Reading a minibinder's interface with a cupin protein

The target is a cupin type-2 domain-containing protein from Alteromonadales, possibly one domain of it: MKNLPINYVLGKKIRLNKLVAALTLTAIVTSTLPVNAADKPTQLTSSIVSQKDAHITHYVGADFYTYYHGDTQLTKGAITGVAVIKPNNEVHPAHQHPDEEYLMILEGSGTWTLNGKSQPAHTGDILFAAPNDVHGIYNNGDVPLKFVVVRYQAK

The starting design is an 86-residue minibinder: GRDRDRDEDREERRQRKKLKKVLENLKEELEELIKKFRKNPDEKTKREAKRLMRNMQLIADALDDDDANEIAENMMKKLKKYGILD

Computed backbone of the complex, before any changes:
Amino acid sequence: MKNLPINYVLGKKIRLNKLVAALTLTAIVTSTLPVNAADKPTQLTSSIVSQKDAHITHYVGADFYTYYHGDTQLTKGAITGVAVIKPNNEVHPAHQHPDEEYLMILEGSGTWTLNGKSQPAHTGDILFAAPNDVHGIYNNGDVPLKFVVVRYQAK
Amino acid sequence: GRDRDRDEDREERRQRKKLKKVLENLKEELEELIKKFRKNPDEKTKREAKRLMRNMQLIADALDDDDANEIAENMMKKLKKYGILD
């Protein structure tokens, strides 16, 4: 812990990070990935990844297929993957983070939440979340909801 | 420096203003779901209302001020009154 737990200039940053950590499965995904001295941070290079080779993380009501997680030449903390959410589930409550994020529906349907407003989600839709937008996706349908996730921060 | 501190303060004020708008939007959505539930009580509407209430509580916790907490508390009481929460 730095100087005081809350309400400093750093505490303001810590409170924002706590909000992100408290509200985001992304913080859980980041914390659950194996990290050792040789691997941090991973520098991504040009490649092609098939879904069978993606790393699968199992959550209650959802699976996440990570194709890429690491730094690029222009970004840090980049994640590219696919989420599959069972009916009447979500990966996590609506959340926010400093990353820019794009979500694109591949299969199924659901409900977007963006900054407290809801909208039906259909195959082919894209949501863009600017830094610190409160966003989420919920499967209120009867079939699996599958969508692409692309997120990153600038270096 | 001093310019960096001023920029961080402005960003925090912008973020707090954004979260207050999010809280208001959630309140409006929940009020619509309550109206829908009162007209036709069903499990899908009940689940959606519970989901939005969870989001509302998380936003209020992040804001951590008396007005935000009162908004969330009043909505919680309303959901209990209409049988959406225990």

The site consists largely of target loops, including E90 to Q96, N115 to G116 and P131 to V134, alongside strand residues K117, S118 and Y138. The binder presents two helices to it. All structures and outcomes here are computer predictions, untested by experiment. Each variant is compared with the parent sequence, meaning the best design so far, and every replacement is in the binder.

The first variant carries L19F and N25G. In helix 1, binder L19 grazes target L19, Q96 and V134, while N25 hydrogen-bonds to the backbone of target N115. The predicted grip is greatly loosened. No reliable pose emerges, perhaps because phenylalanine crowds the site or because glycine gives up that bond and destabilizes the helix.

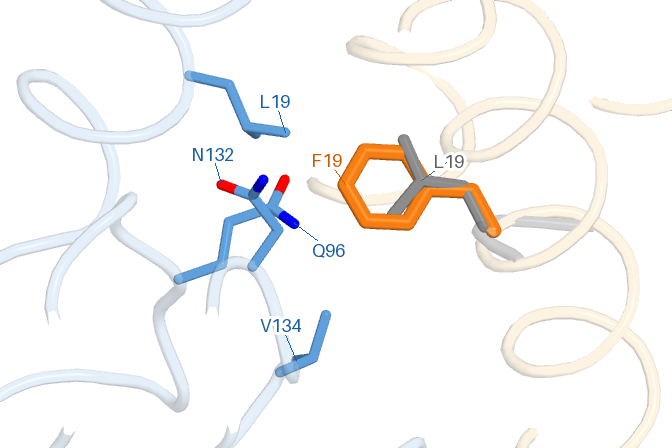
L19F beside target L19, Q96, N132 and V134, with the variant laid onto the parent's pose, the old side chain gray, the new orange and the target blue. Here and below, any dashes link polar atoms that lie close in one sampled model; the text follows the consensus of the predictions, so the two can differ.

Next come L26N and E48Q. L26 rests on target G116, and E48, in helix 2, skims target T111, S118 and Y138. For predicted binding, the pair is very detrimental. The binder finds no dependable placement. Glycine leaves the target's backbone exposed, and polar asparagine may cover it less well than leucine.

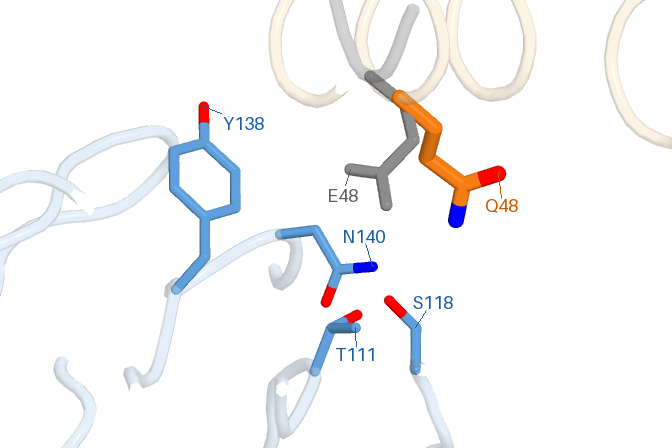
E48Q with target T111, S118, Y138 and N140.

N55D alters a helix 2 residue lightly touching target P93 and A94. Following this replacement, the binder is predicted to bind more strongly. Aspartate touches just as lightly, but the pose shifts. Binder D9 gains a salt bridge to target R15, while R47 and R51 lose hydrogen bonds to target N88 and T113. The local contacts do not explain the gain. This becomes the parent sequence.

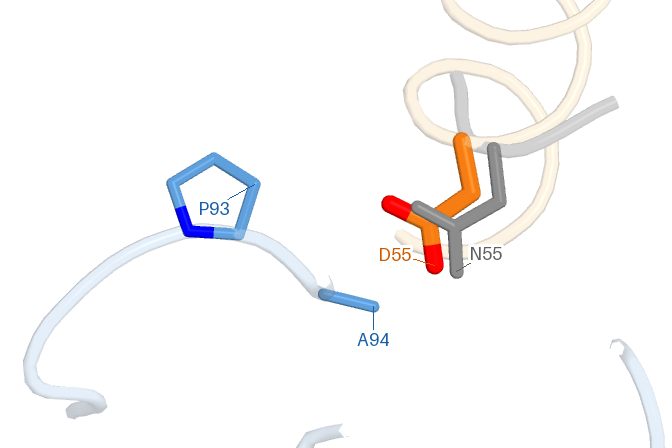
N55D with target P93 and A94.

E8D and R54M alter residues that form salt bridges with target R15 and E90, respectively; R54 also lies against target P93. In a phrase, the prediction is much worse. No convincing complex forms. Methionine cannot pair with a carboxylate, and the shorter aspartate may fall short of its partner.

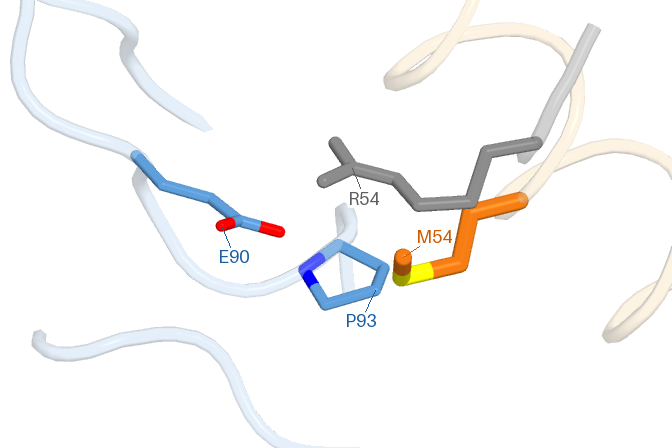
R54M with target E90 and P93.

E29Y replaces a residue lying against target K117, and D61N one without a lasting contact. The modelled grip slackens sharply. The binder's position becomes uncertain, possibly because an aromatic ring is too bulky beside this strand.

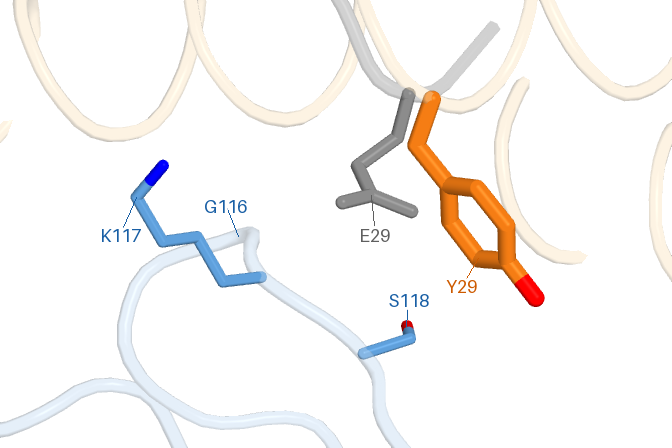
E29Y with target G116, K117 and S118.

V22 nestles against target N115 and V134, while L52 brushes target S118. Combining V22L with L52I is predicted to be highly detrimental. No pose is trustworthy. Leucine may overfill valine's space, though branching close to the backbone in I52 could also disturb helix 2.

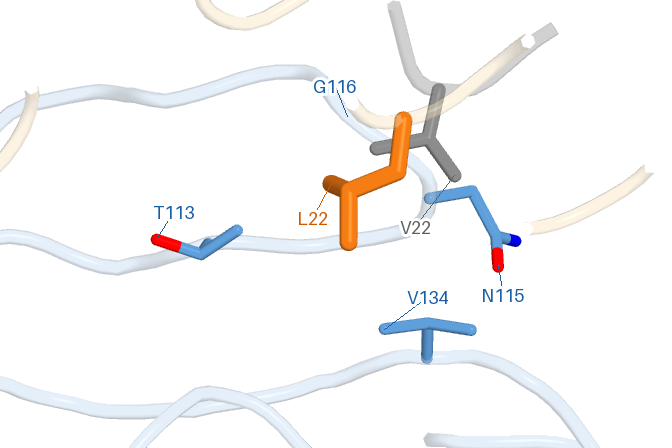
V22L with target T113, N115, G116 and V134.

R16Y changes a helix 1 residue that just reaches target L19. Afterward, the binder is expected to bind about as strongly as before. The tyrosine and binder L63 settle against that leucine, and K44 hydrogen-bonds to the backbone of target N140. These additions apparently bring little net benefit, and the parent sequence stays.

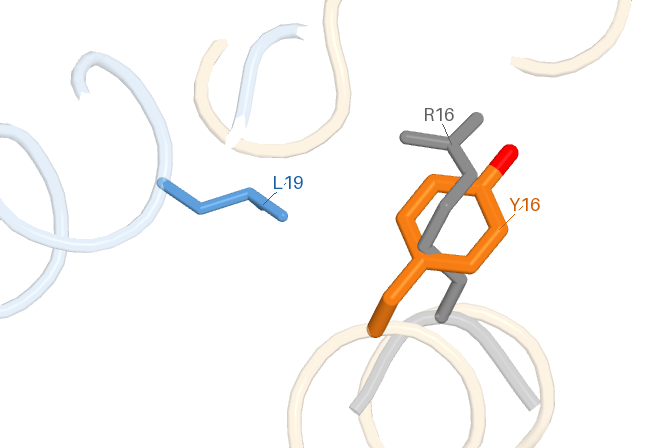
R16Y with target L19.

Q15I comes with D55E. Q15 hydrogen-bonds to target Q96 and leans on target L16, L19 and N132; D55 grazes target P93 and A94. The computed verdict is far worse. No clear binding arrangement remains. Isoleucine cannot supply glutamine's hydrogen bond, although the longer glutamate may share the blame.

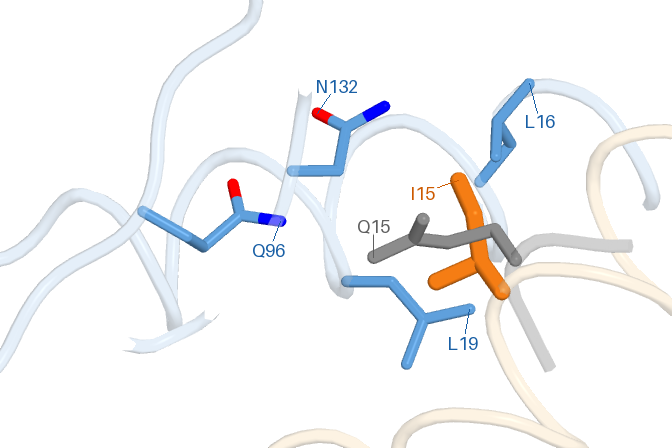
Q15I with target L16, L19, Q96 and N132.

E11I and Q15L alter two residues that both lie against target L16. The predicted hold loosens greatly. I11 hardly reaches that leucine, and L15 keeps target L19 and N132 but loses the bond to Q96. Binder D9's salt bridge disappears, and R16 approaches the like-charged target R15. Hydrophobic side chains seem poor substitutes for this polar pair.

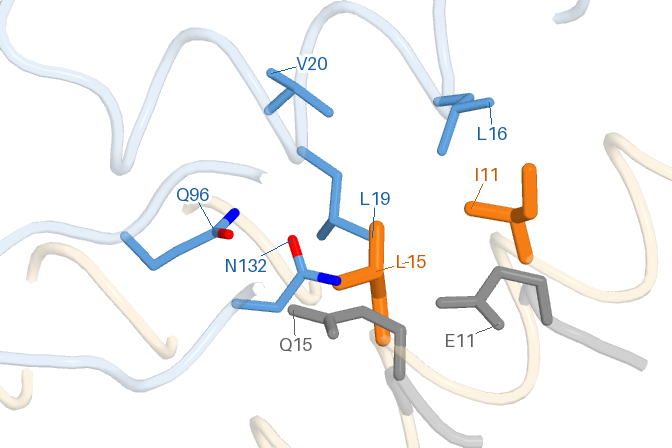
Q15L and E11I with target L16, L19, V20, Q96 and N132.

K44T, at a helix 2 residue resting on target N140, is paired with D61N, at one with no steady partner. For modelled binding, this is detrimental. Neither new residue holds a contact, and D9's salt bridge is lost. Threonine is probably too short to reach N140.

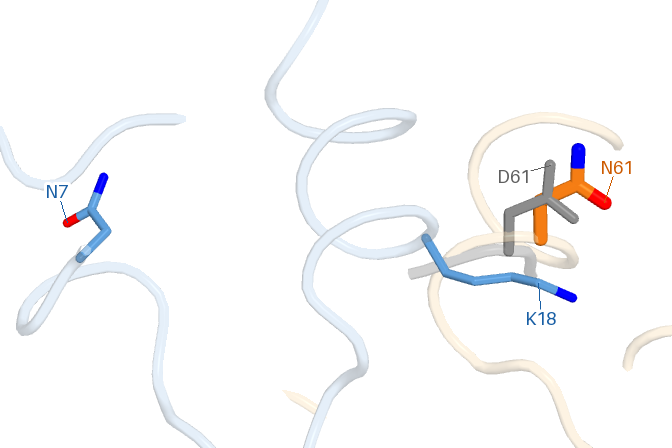
D61N with target N7 and K18.

L19T accompanies D55N, which restores the starting asparagine near target P93. Binder L19 lightly touches target L19, L23, Q96 and V134. With both, predicted binding is much weaker. The pose shifts, T19 retains only a glancing contact with Q96, and D9's bridge breaks, although E29 gains hydrogen bonds to target S118. Undoing N55D probably hurts, as may losing leucine's hydrophobic bulk.

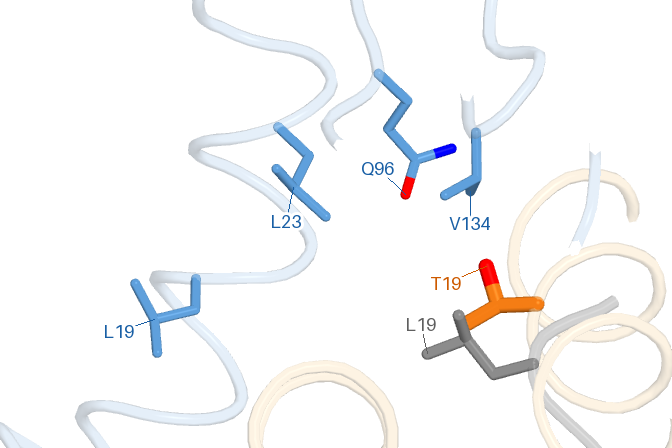
L19T with target L19, L23, Q96 and V134.

Q15L now joins K18L. Besides Q15's bond to target Q96, this concerns binder K18's salt bridge with target D133 and hydrogen bond to the backbone of target P131. The forecast, in short, is much worse. The binder has no credible placement, plausibly because leucines can make none of these polar interactions.

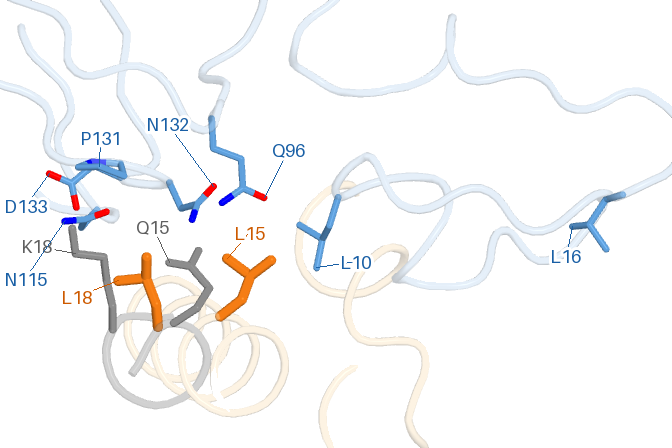
Q15L and K18L with target Q96, P131, N132, D133 and nearby residues.

K18R alone changes the same lysine, which also lies against target N132. The predicted grip is loosened. In a shifted pose, arginine keeps the N132 contact but bonds to neither P131 nor D133, and D9's bridge goes. Positive charge seems insufficient, as lysine's compact tip may fit this loop better than a broad guanidinium group.

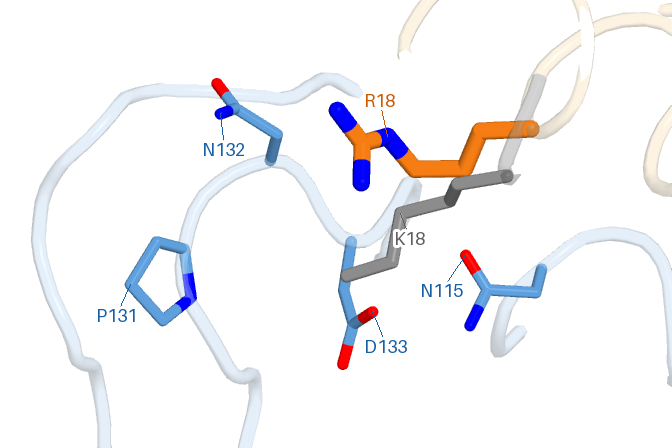
K18R with target N115, P131, N132 and D133.

L26M and E29N alter helix 1 where it meets target G116 and K117, respectively. For predicted binding, the combination is beneficial. Methionine still covers G116, while asparagine hydrogen-bonds to the G116 backbone and to S118. Unlike glutamate, its amide can donate hydrogen bonds, which may outweigh the loss of D9's bridge, though neither replacement is tested alone. Both enter the parent sequence.

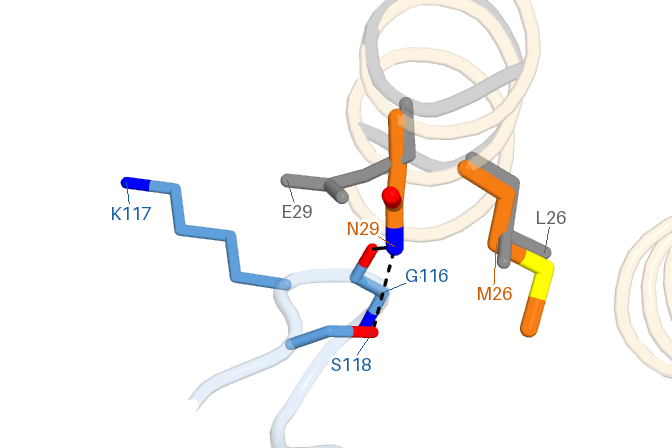
E29N and L26M with target G116, K117 and S118.

M26H and D55M change the residues facing target G116 and the target's P93–A94 loop. Following them, the binder is expected to bind far more weakly. No pose can be relied on. Histidine, like asparagine earlier, may be too polar at 26, and methionine removes the aspartate favored at 55.

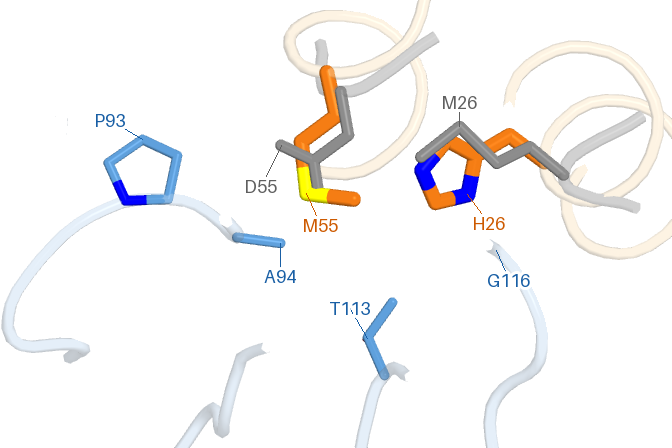
M26H and D55M with target P93, A94, T113 and G116.

R47K is combined with D55E. R47 skims target N88 and Y138, and D55 skims target P93 and A94. In a word, the prediction is worse. K47 holds no contact. E55 hydrogen-bonds to the A94 backbone but nears the negative target E90, while binder R54 and L58 come off P93. Repulsion and lost packing may outweigh both that bond and one from K44 to target N140.

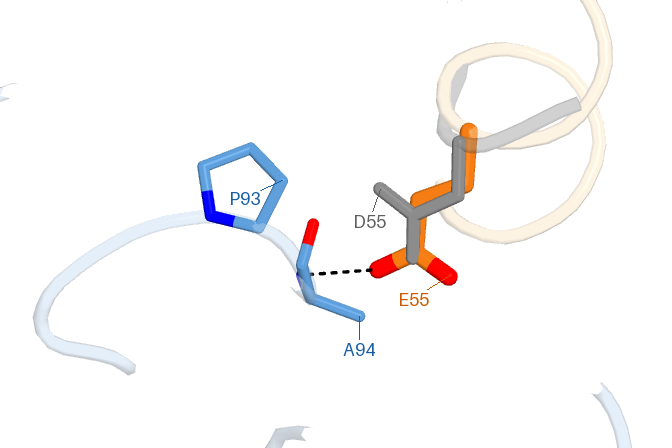
D55E with target P93 and A94.

R47N and A62P both fall in helix 2, where R47 grazes target N88 and Y138 and A62 rests on target L19. The modelled grip is tightened. Neither new residue keeps a steady contact, but the pose shifts, bringing binder I59 onto target V134 and parting binder L19 from target L19. Proline may reshape the helix end, though the contacts cannot apportion credit. Both replacements are kept.

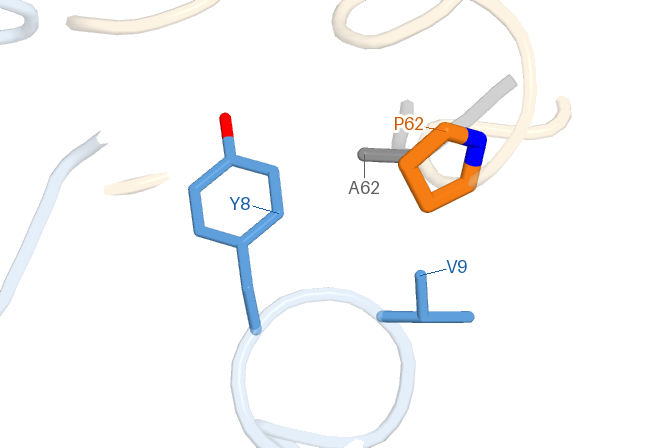
A62P with target Y8 and V9, with the earlier binder laid onto the variant's pose.

The best design overall carries L26M, E29N, R47N, N55D and A62P, and is predicted to bind far better than the start, with a confidently modelled interface: GRDRDRDEDREERRQRKKLKKVLENMKENLEELIKKFRKNPDEKTKNEAKRLMRDMQLIADPLDDDDANEIAENMMKKLKKYGILD

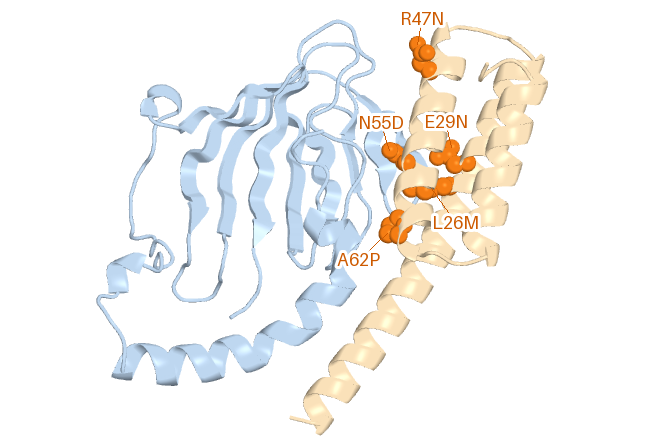
The final complex, with the target pale blue, the binder pale orange and side chains differing from the start as orange spheres.

The predictions favor a first helix that matches polar groups precisely: glutamine at 15 by target N132, lysine at 18 for target D133, and asparagines at 25 and 29 for the target's N115 and G116 backbone and S118. Between them, they favor moderately sized hydrophobic residues, with L19 on target Q96, V22 on target V134, and methionine or leucine at 26 over target G116.

On the second helix, the favored arrangement has K44 reaching target N140, R51 on target Y138, R54 pairing with target E90, and L58 and I59 covering target P93 and V134. Aspartate is preferred at 55, and N47 with P62 helps without steady contact.

The predictions argue against arginine at 18 and, less firmly because the replacements come in pairs, against hydrophobic residues at 15, 18 or 54, polar ones at 26, extra bulk at 19, 22 or 29, and longer side chains at 55.